# Substitutions in a minibinder against a DapH/DapD/GlmU-related protein

The starting design was a 64-residue minibinder modelled against a DapH/DapD/GlmU-related protein from Lactobacillaceae, whose sequence here may represent a single domain.

Target: MIKFGDRVIVAPDCKFYCGEHSLNASQRFGTHANGDHYLVTYTKPITIGNDVWIGGNVTVIGGVHIGNNVVIGAGAVVTSDVPDNTVVSGVPARKIKELKPLK

Starting design: EVELDGDLNLGKGFALIIDKNDIRVLSEDSEEPLTIRAIIDGRPVVIEFDPDGKEISKRPLDEQ

Structure prediction before any mutation:
């Protein structure tokens, strides 16, 4: 699930992934009673606030909250929450500038 | 309120603009259509856009 606030712009070629698997290989597959394997998937929502501009070719990972009045630089990979009034960029995305709060 | 069900991949030149309950798509030279599964004010819908980003259908996803 990806939830959007108001006035959100997502530039081209962005990807939002809500699903993930365990970093522990022994926990990635379960086994049915008949012996067949199944894939264990965890899902974490992505939430995006108001007045957000996501630059082109950005990837957002599940469980991330992007706040209000945020700019995400093109090509960034967002792996952690982005506070309000912030510009982030890079891989992994890091804060590069504060923005003036909106009235 | 707009929510998208599952992952979203806007590859191949589609931009997305969301405001309130409005979903707009802009295209930058896409050659393929885009289908979005959304929940708008709690109602699931499937929206199709042609390669130019024009909405060609919007239908409720309803089961009895």
């Amino acid at each position: 699930m990806i939830k959007f606030g108001d006035r959100v712009i997502v530039a081209p070629d962005c990807k939002f992934y809500c699903g993930e698997h365990s970093l522990n290989a022994s926990q990635r597959f379960g086994t049915h009673a008949n012996g067949d394997h199944y894939l264990v998937t965890y899902t974490k929502p992505i939430t995006i606030g108001n007045d957000v501009w996501i630059g082109g070719n950005v990837t957002v990972i599940g469980g991330v909250h992007i706040g209000n009045n945020v700019v995400i630089g093109a090509g960034a990979v967002v792996t952690s929450d982005v506070p309000d009034n912030t510009v982030v960029s890079g891989v992994p995305a890091r804060k590069i500038k504060e923005l003036k709060p909106l009235k | 309120e707009v929510e998208l069900d599952g992952d979203l991949n806007l590859g191949k030149g589609f931009a997305l603009i969301i405001d309130k309950n409005d979903i707009r798509v802009l295209s930058e030279d896409s050659e393929e259509p885009l289908t979005i599964r959304a929940i708008i004010d709690g109602r699931p819908v499937v929206i199709e856009f042609d390669p130019d980003g024009k909405e060609i259908s919007k239908r409720p996803l309803d089961e009895q």

The binder's first twenty residues lay along the target's N-terminal strands and loops, held largely by backbone hydrogen bonds. Its first strand paired with target I2 and F4, the following loop ran beside target D13 to C18, and its second strand paired with target R7, V8 and V10.

All structures were computed, and every statement about binding comes from a prediction of the interface rather than a measurement. Each round was compared with the parent, the best design up to that point.

## Round 1: F14L

Binder F14, in the second strand, only grazed target A11, P12 and D13. With leucine there, computed binding went down. Leucine grazed the same residues, but binder L10 lost its backbone hydrogen bond to target D13. The phenyl ring may have helped shape the neighbouring loop.

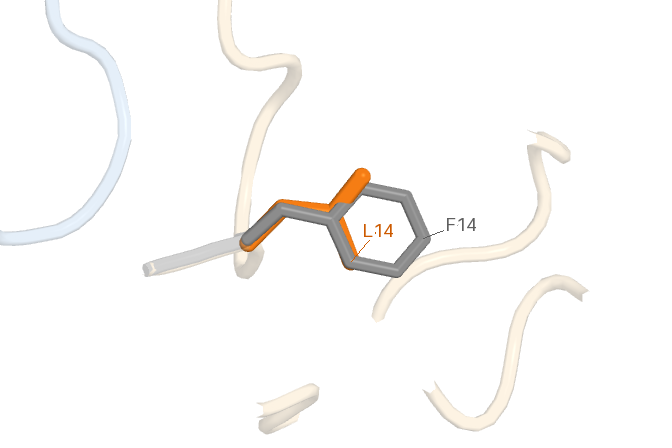
F14L, with no target residue close enough to draw; close-ups show the old side chain in gray, the new one in orange and target residues in blue. These views use one predicted model apiece and draw its polar contacts as dashes; the text counts only contacts that most of the models share.

## Round 2: G6I

The binder's loop residue G6 lay just within reach of target M1, I2 and C18. Isoleucine lowered computed binding. It packed against target C18 and T43, while the bond between binder L10 and target D13 disappeared. A branched side chain may have restricted a turn that relied on glycine's flexibility.

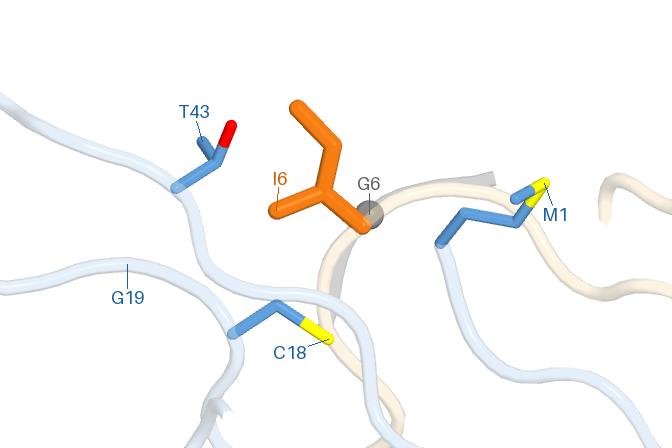
G6I beside target M1, C18, G19 and T43.

## Round 3: L10M

Binder L10 rested on target V10 and made backbone hydrogen bonds with target D13 and C14. Computed binding fell with methionine. Only the C14 bond remained, suggesting that the more flexible side chain anchored this loop less well.

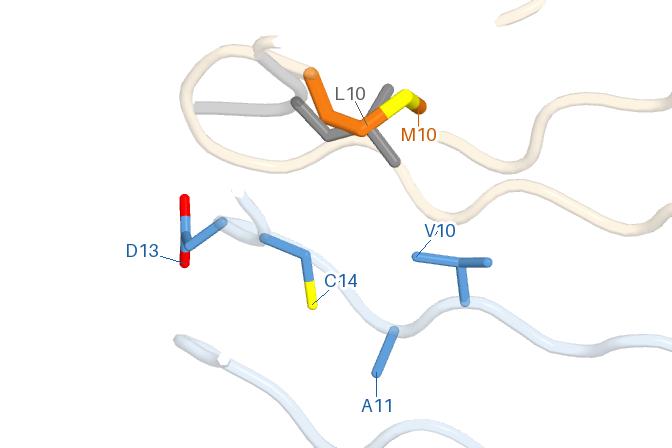
L10M with target V10, A11, D13 and C14.

## Round 4: L8Y

Binder L8 met target F16 through both backbone pairing and side-chain packing. The tyrosine variant had lower computed binding. Pairing survived, but the packing was lost, as was binder L10's bond to target D13. The larger, polar-tipped ring probably fitted poorly in leucine's space.

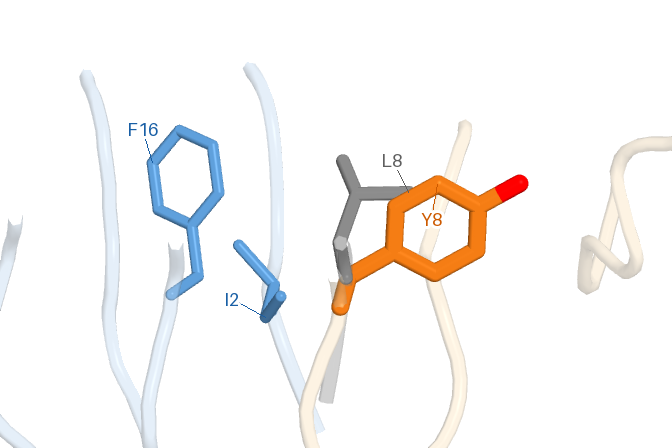
L8Y near target I2 and F16.

## Round 5: E28A

E28, in a later binder loop, brushed target P12. Computed binding stayed about level with alanine, and the parent was kept. Alanine made no steady target contact; binder I18 gained packing on target V8 while binder L16 lost it on target V10. The glutamate apparently contributed little.

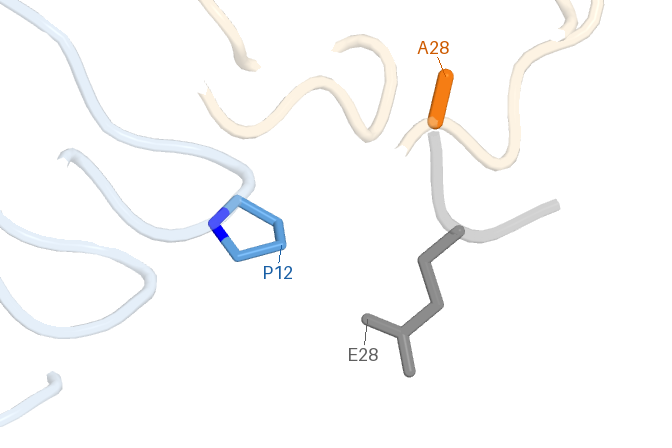
E28A and target P12.

## Round 6: N9Y

The binder's loop residue N9 lay against target K15. Substituting tyrosine sent computed binding down. The ring packed on both K15 and Y17 of the target, so the contacts alone do not explain the decline.

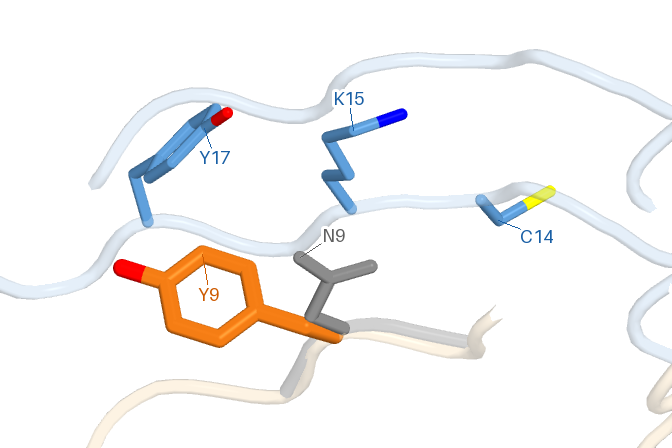
N9Y alongside target C14, K15 and Y17.

## Round 7: L4A and I18F

Binder L4 paired with target I2 and packed on I2 and F4. Binder I18 also packed on target F4, while pairing with R7 and V8. Together, the substitutions reduced computed binding.

Alanine no longer reached target F4, although binder L8 now did. The new phenylalanine touched target F4 and V10, binder L16 lost its packing on V10, and binder L10 lost its bond to target D13. Redistributing bulk may have disturbed this hydrophobic cluster, but neither substitution was tested alone.

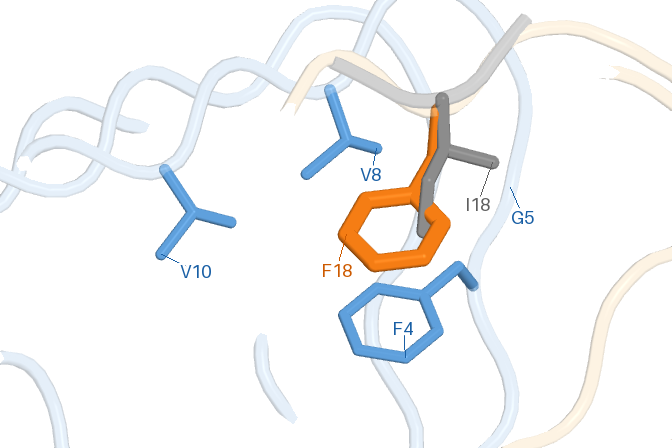
I18F among target F4, G5, V8 and V10.

## Round 8: L16P

In the second strand, binder L16 paired with target V10 and packed against its side chain. Computed binding dropped sharply with proline, and the binder could not be placed reliably. Proline lacks a backbone NH and distorts strands, so it probably compromised both pairing and packing.

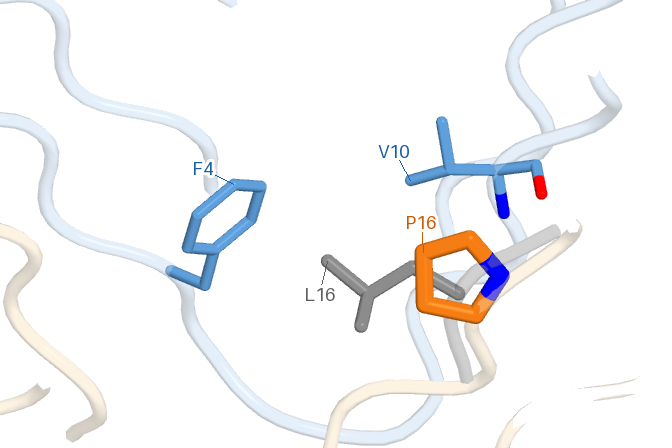
L16P with target F4 and V10.

## Round 9: L16Y and D19R

Binder L16 supplied pairing and packing at target V10. Binder D19 lay against target R7 and hydrogen-bonded to its backbone, close to the like-charged target D6. The pair brought computed binding far down, leaving no trustworthy pose. Tyrosine may have crowded the V10 site, or arginine may have been repelled by target R7; their effects cannot be separated.

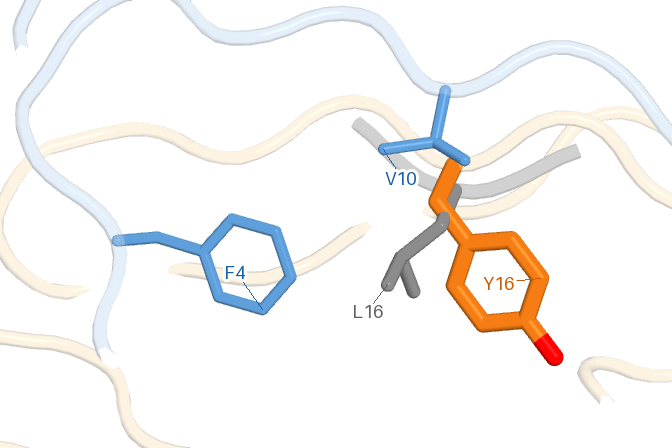
L16Y next to target F4 and V10.

## Round 10: E1S

The binder's terminal E1 packed on target K3 and formed a salt bridge with it. Computed binding went up with serine, and this variant became the parent. Serine made no steady target contact, so the gain has no clear contact explanation. An exposed salt bridge at a mobile chain end may simply have been worth little.

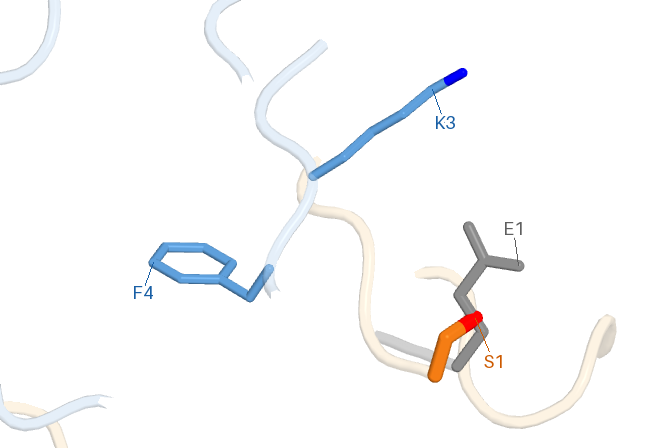
E1S near target K3 and F4.

## Round 11: F14Y

In the new parent, binder F14 made a backbone hydrogen bond with target D13. Adding a hydroxyl to its ring took computed binding down. Tyrosine only skimmed target A11, P12 and D13, and both it and binder L10 lacked the D13 bond. As with leucine earlier, the loop's geometry seemed sensitive to this side chain.

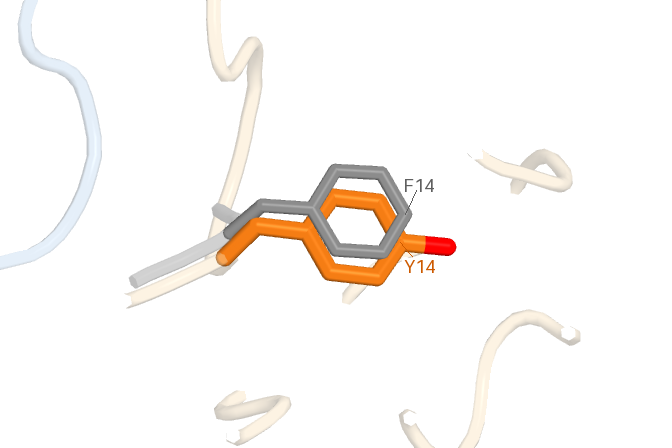
F14Y, with no target residue near enough to be shown.

## Round 12: N9E and I18L

Binder N9 touched target K15, while binder I18 packed on target F4 and paired with R7 and V8. Computed binding declined for the double variant. Glutamate kept the K15 contact and added packing and a hydrogen bond with target Y17. Leucine kept isoleucine's contacts and added target V8. However, binder L10 lost its bond to target D13, which may have outweighed these additions; either substitution could have been responsible.

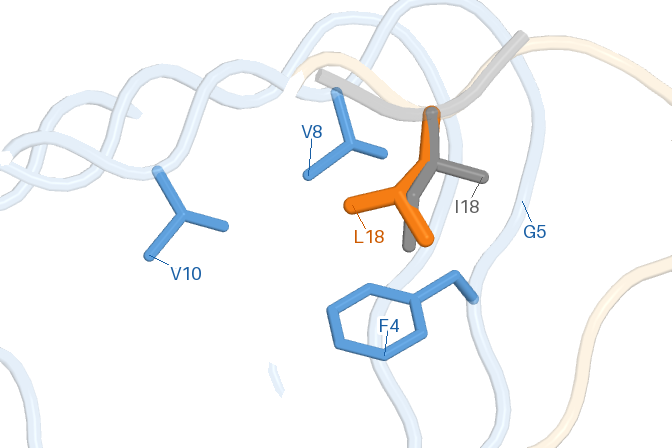
I18L with target F4, G5, V8 and V10.

## Round 13: L10M

In this parent, binder L10 packed on target V10 and D13 and bonded to the backbones of D13 and C14. Methionine again lowered computed binding. It made only glancing contact with target V10, A11 and C14, supporting the idea that leucine's shape seated the loop.

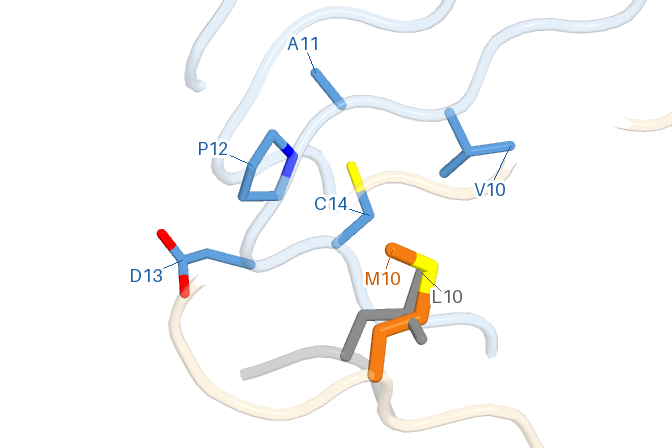
L10M beside target V10, A11, P12, D13 and C14.

## Round 14: F14L and I17R

Binder F14 bonded to the backbone of target D13, and binder I17 scarcely reached target V8. With both replaced, computed binding went down. Each position kept its contact, but a backbone bond to target D13 shifted from binder L10 to G11, suggesting a rearranged loop. F14L alone had been unfavorable in the earlier parent, so arginine's role remained uncertain.

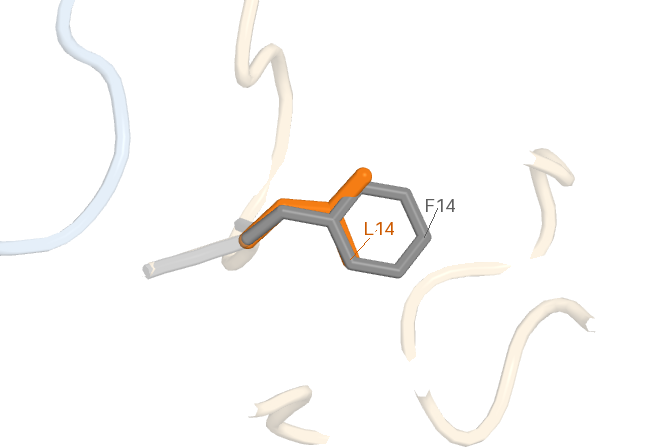
F14L, shown without target residues because none is close enough.

## Round 15: K20A

Just past the second strand, binder K20 hydrogen-bonded through its backbone to target D6. Alanine produced a large fall in computed binding. That bond persisted, while binder L10's bond to target D13 was lost. The contacts hardly explain a fall this large, though lysine's positive charge may have offset repulsion between binder D19 and target D6.

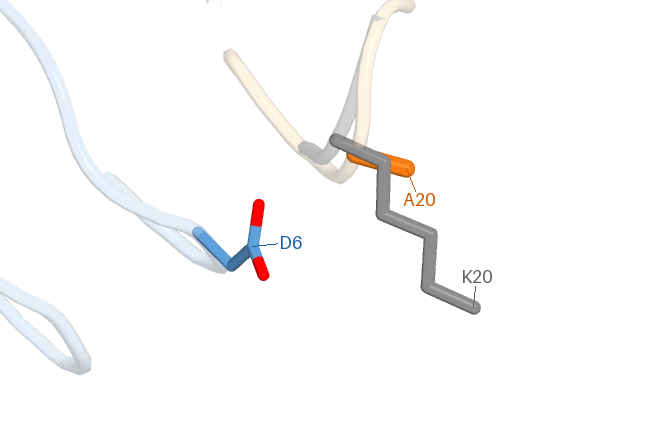
K20A and target D6.

## Round 16: L16K

Binder L16 still paired with and packed on target V10. Computed binding plunged with lysine, and no dependable pose emerged. Burying a charge against valine would be costly. Together with the proline and tyrosine variants, this suggested a need for a nonpolar, strand-compatible residue of about leucine's size.

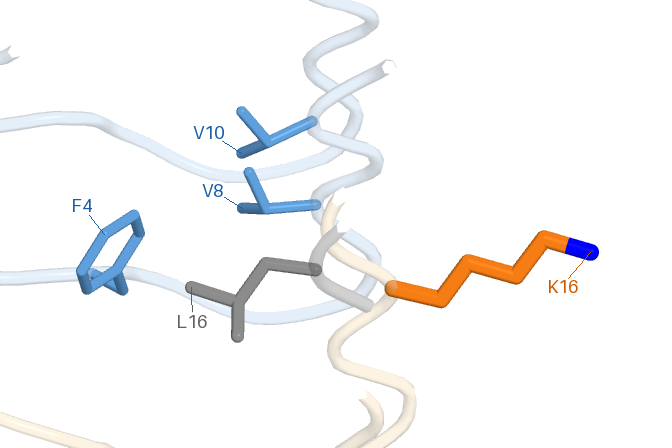
L16K laid onto the parent's pose, with target F4, V8 and V10.

## Round 17: L8M

Binder L8 paired with and leaned on target F16. The change to methionine moved computed binding down. Both F16 contacts remained, but binder L16 lost its packing on target V10. Since tyrosine had also disturbed a contact elsewhere, leucine here probably helped neighbouring residues settle against the target.

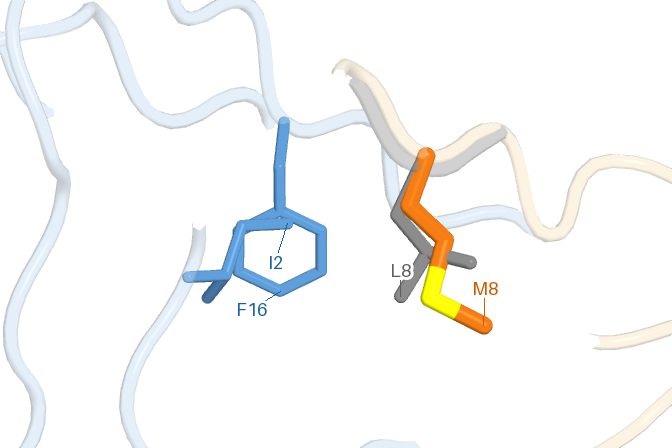
L8M with target I2 and F16.

## Round 18: D5L and P33N

Neither binder D5, in the first strand, nor binder P33, in a loop, had a steady target contact. Computed binding rose, and both substitutions were kept. The new residues made no steady target contact either. Leucine suits strands better than aspartate, and asparagine may have relaxed the loop, but any such effect was indirect and cannot be assigned to one substitution.

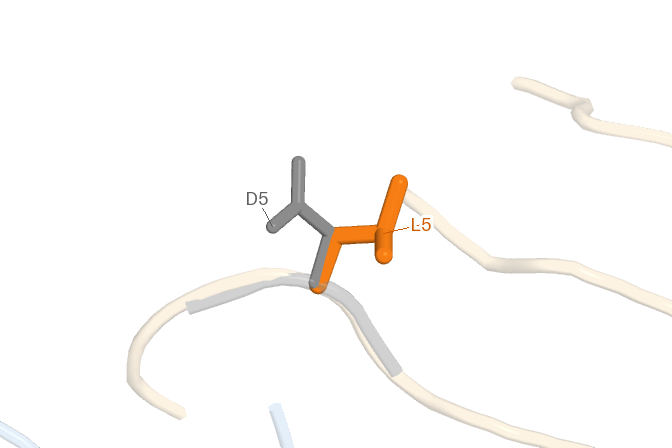
D5L, with no target residue close enough to appear.

## The resulting design

The best design carried E1S, D5L and P33N, with computed binding far above the start and a confidently predicted interface.

Final design: SVELLGDLNLGKGFALIIDKNDIRVLSEDSEENLTIRAIIDGRPVVIEFDPDGKEISKRPLDEQ

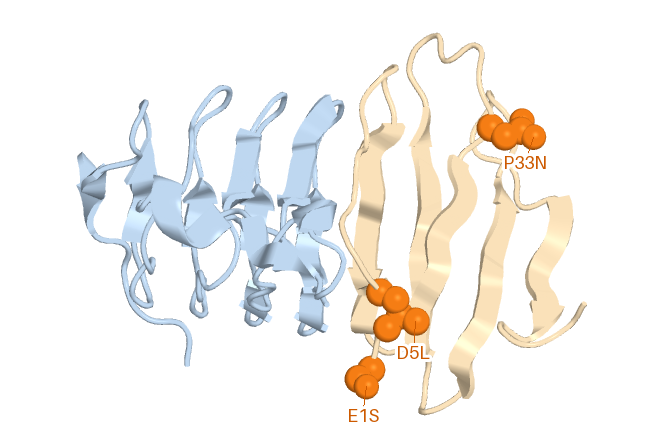
The whole final complex, with the target in pale blue, the binder in pale orange and side chains that differ from the start as orange spheres.

## What the target wants from a binder

The predictions favored backbone pairing along the target's exposed edges, supported by aliphatic side chains: binder L4 against target I2 and F4, L8 against F16, L10 and L16 against V10, and I18 against F4. Leucine was preferred at binder positions 8, 10 and 16, and every variant that replaced L16 lost a reliable pose. The evidence for L4 and I18 came only from paired substitutions.

They also favored an undisturbed binder loop beside target D13, whose bond to binder L10 vanished in many variants with lower computed binding. Glycine at binder position 6, asparagine at 9, phenylalanine at 14 and especially lysine at 20 outperformed the alternatives tried.

The models argued against proline or lysine at position 16, tyrosine or methionine at 8, methionine at 10, and added bulk at 6 or 9. Extra contacts did not ensure higher computed binding: the gains came from residues that ended up with no steady target contact, while the central pairing and packing stayed intact.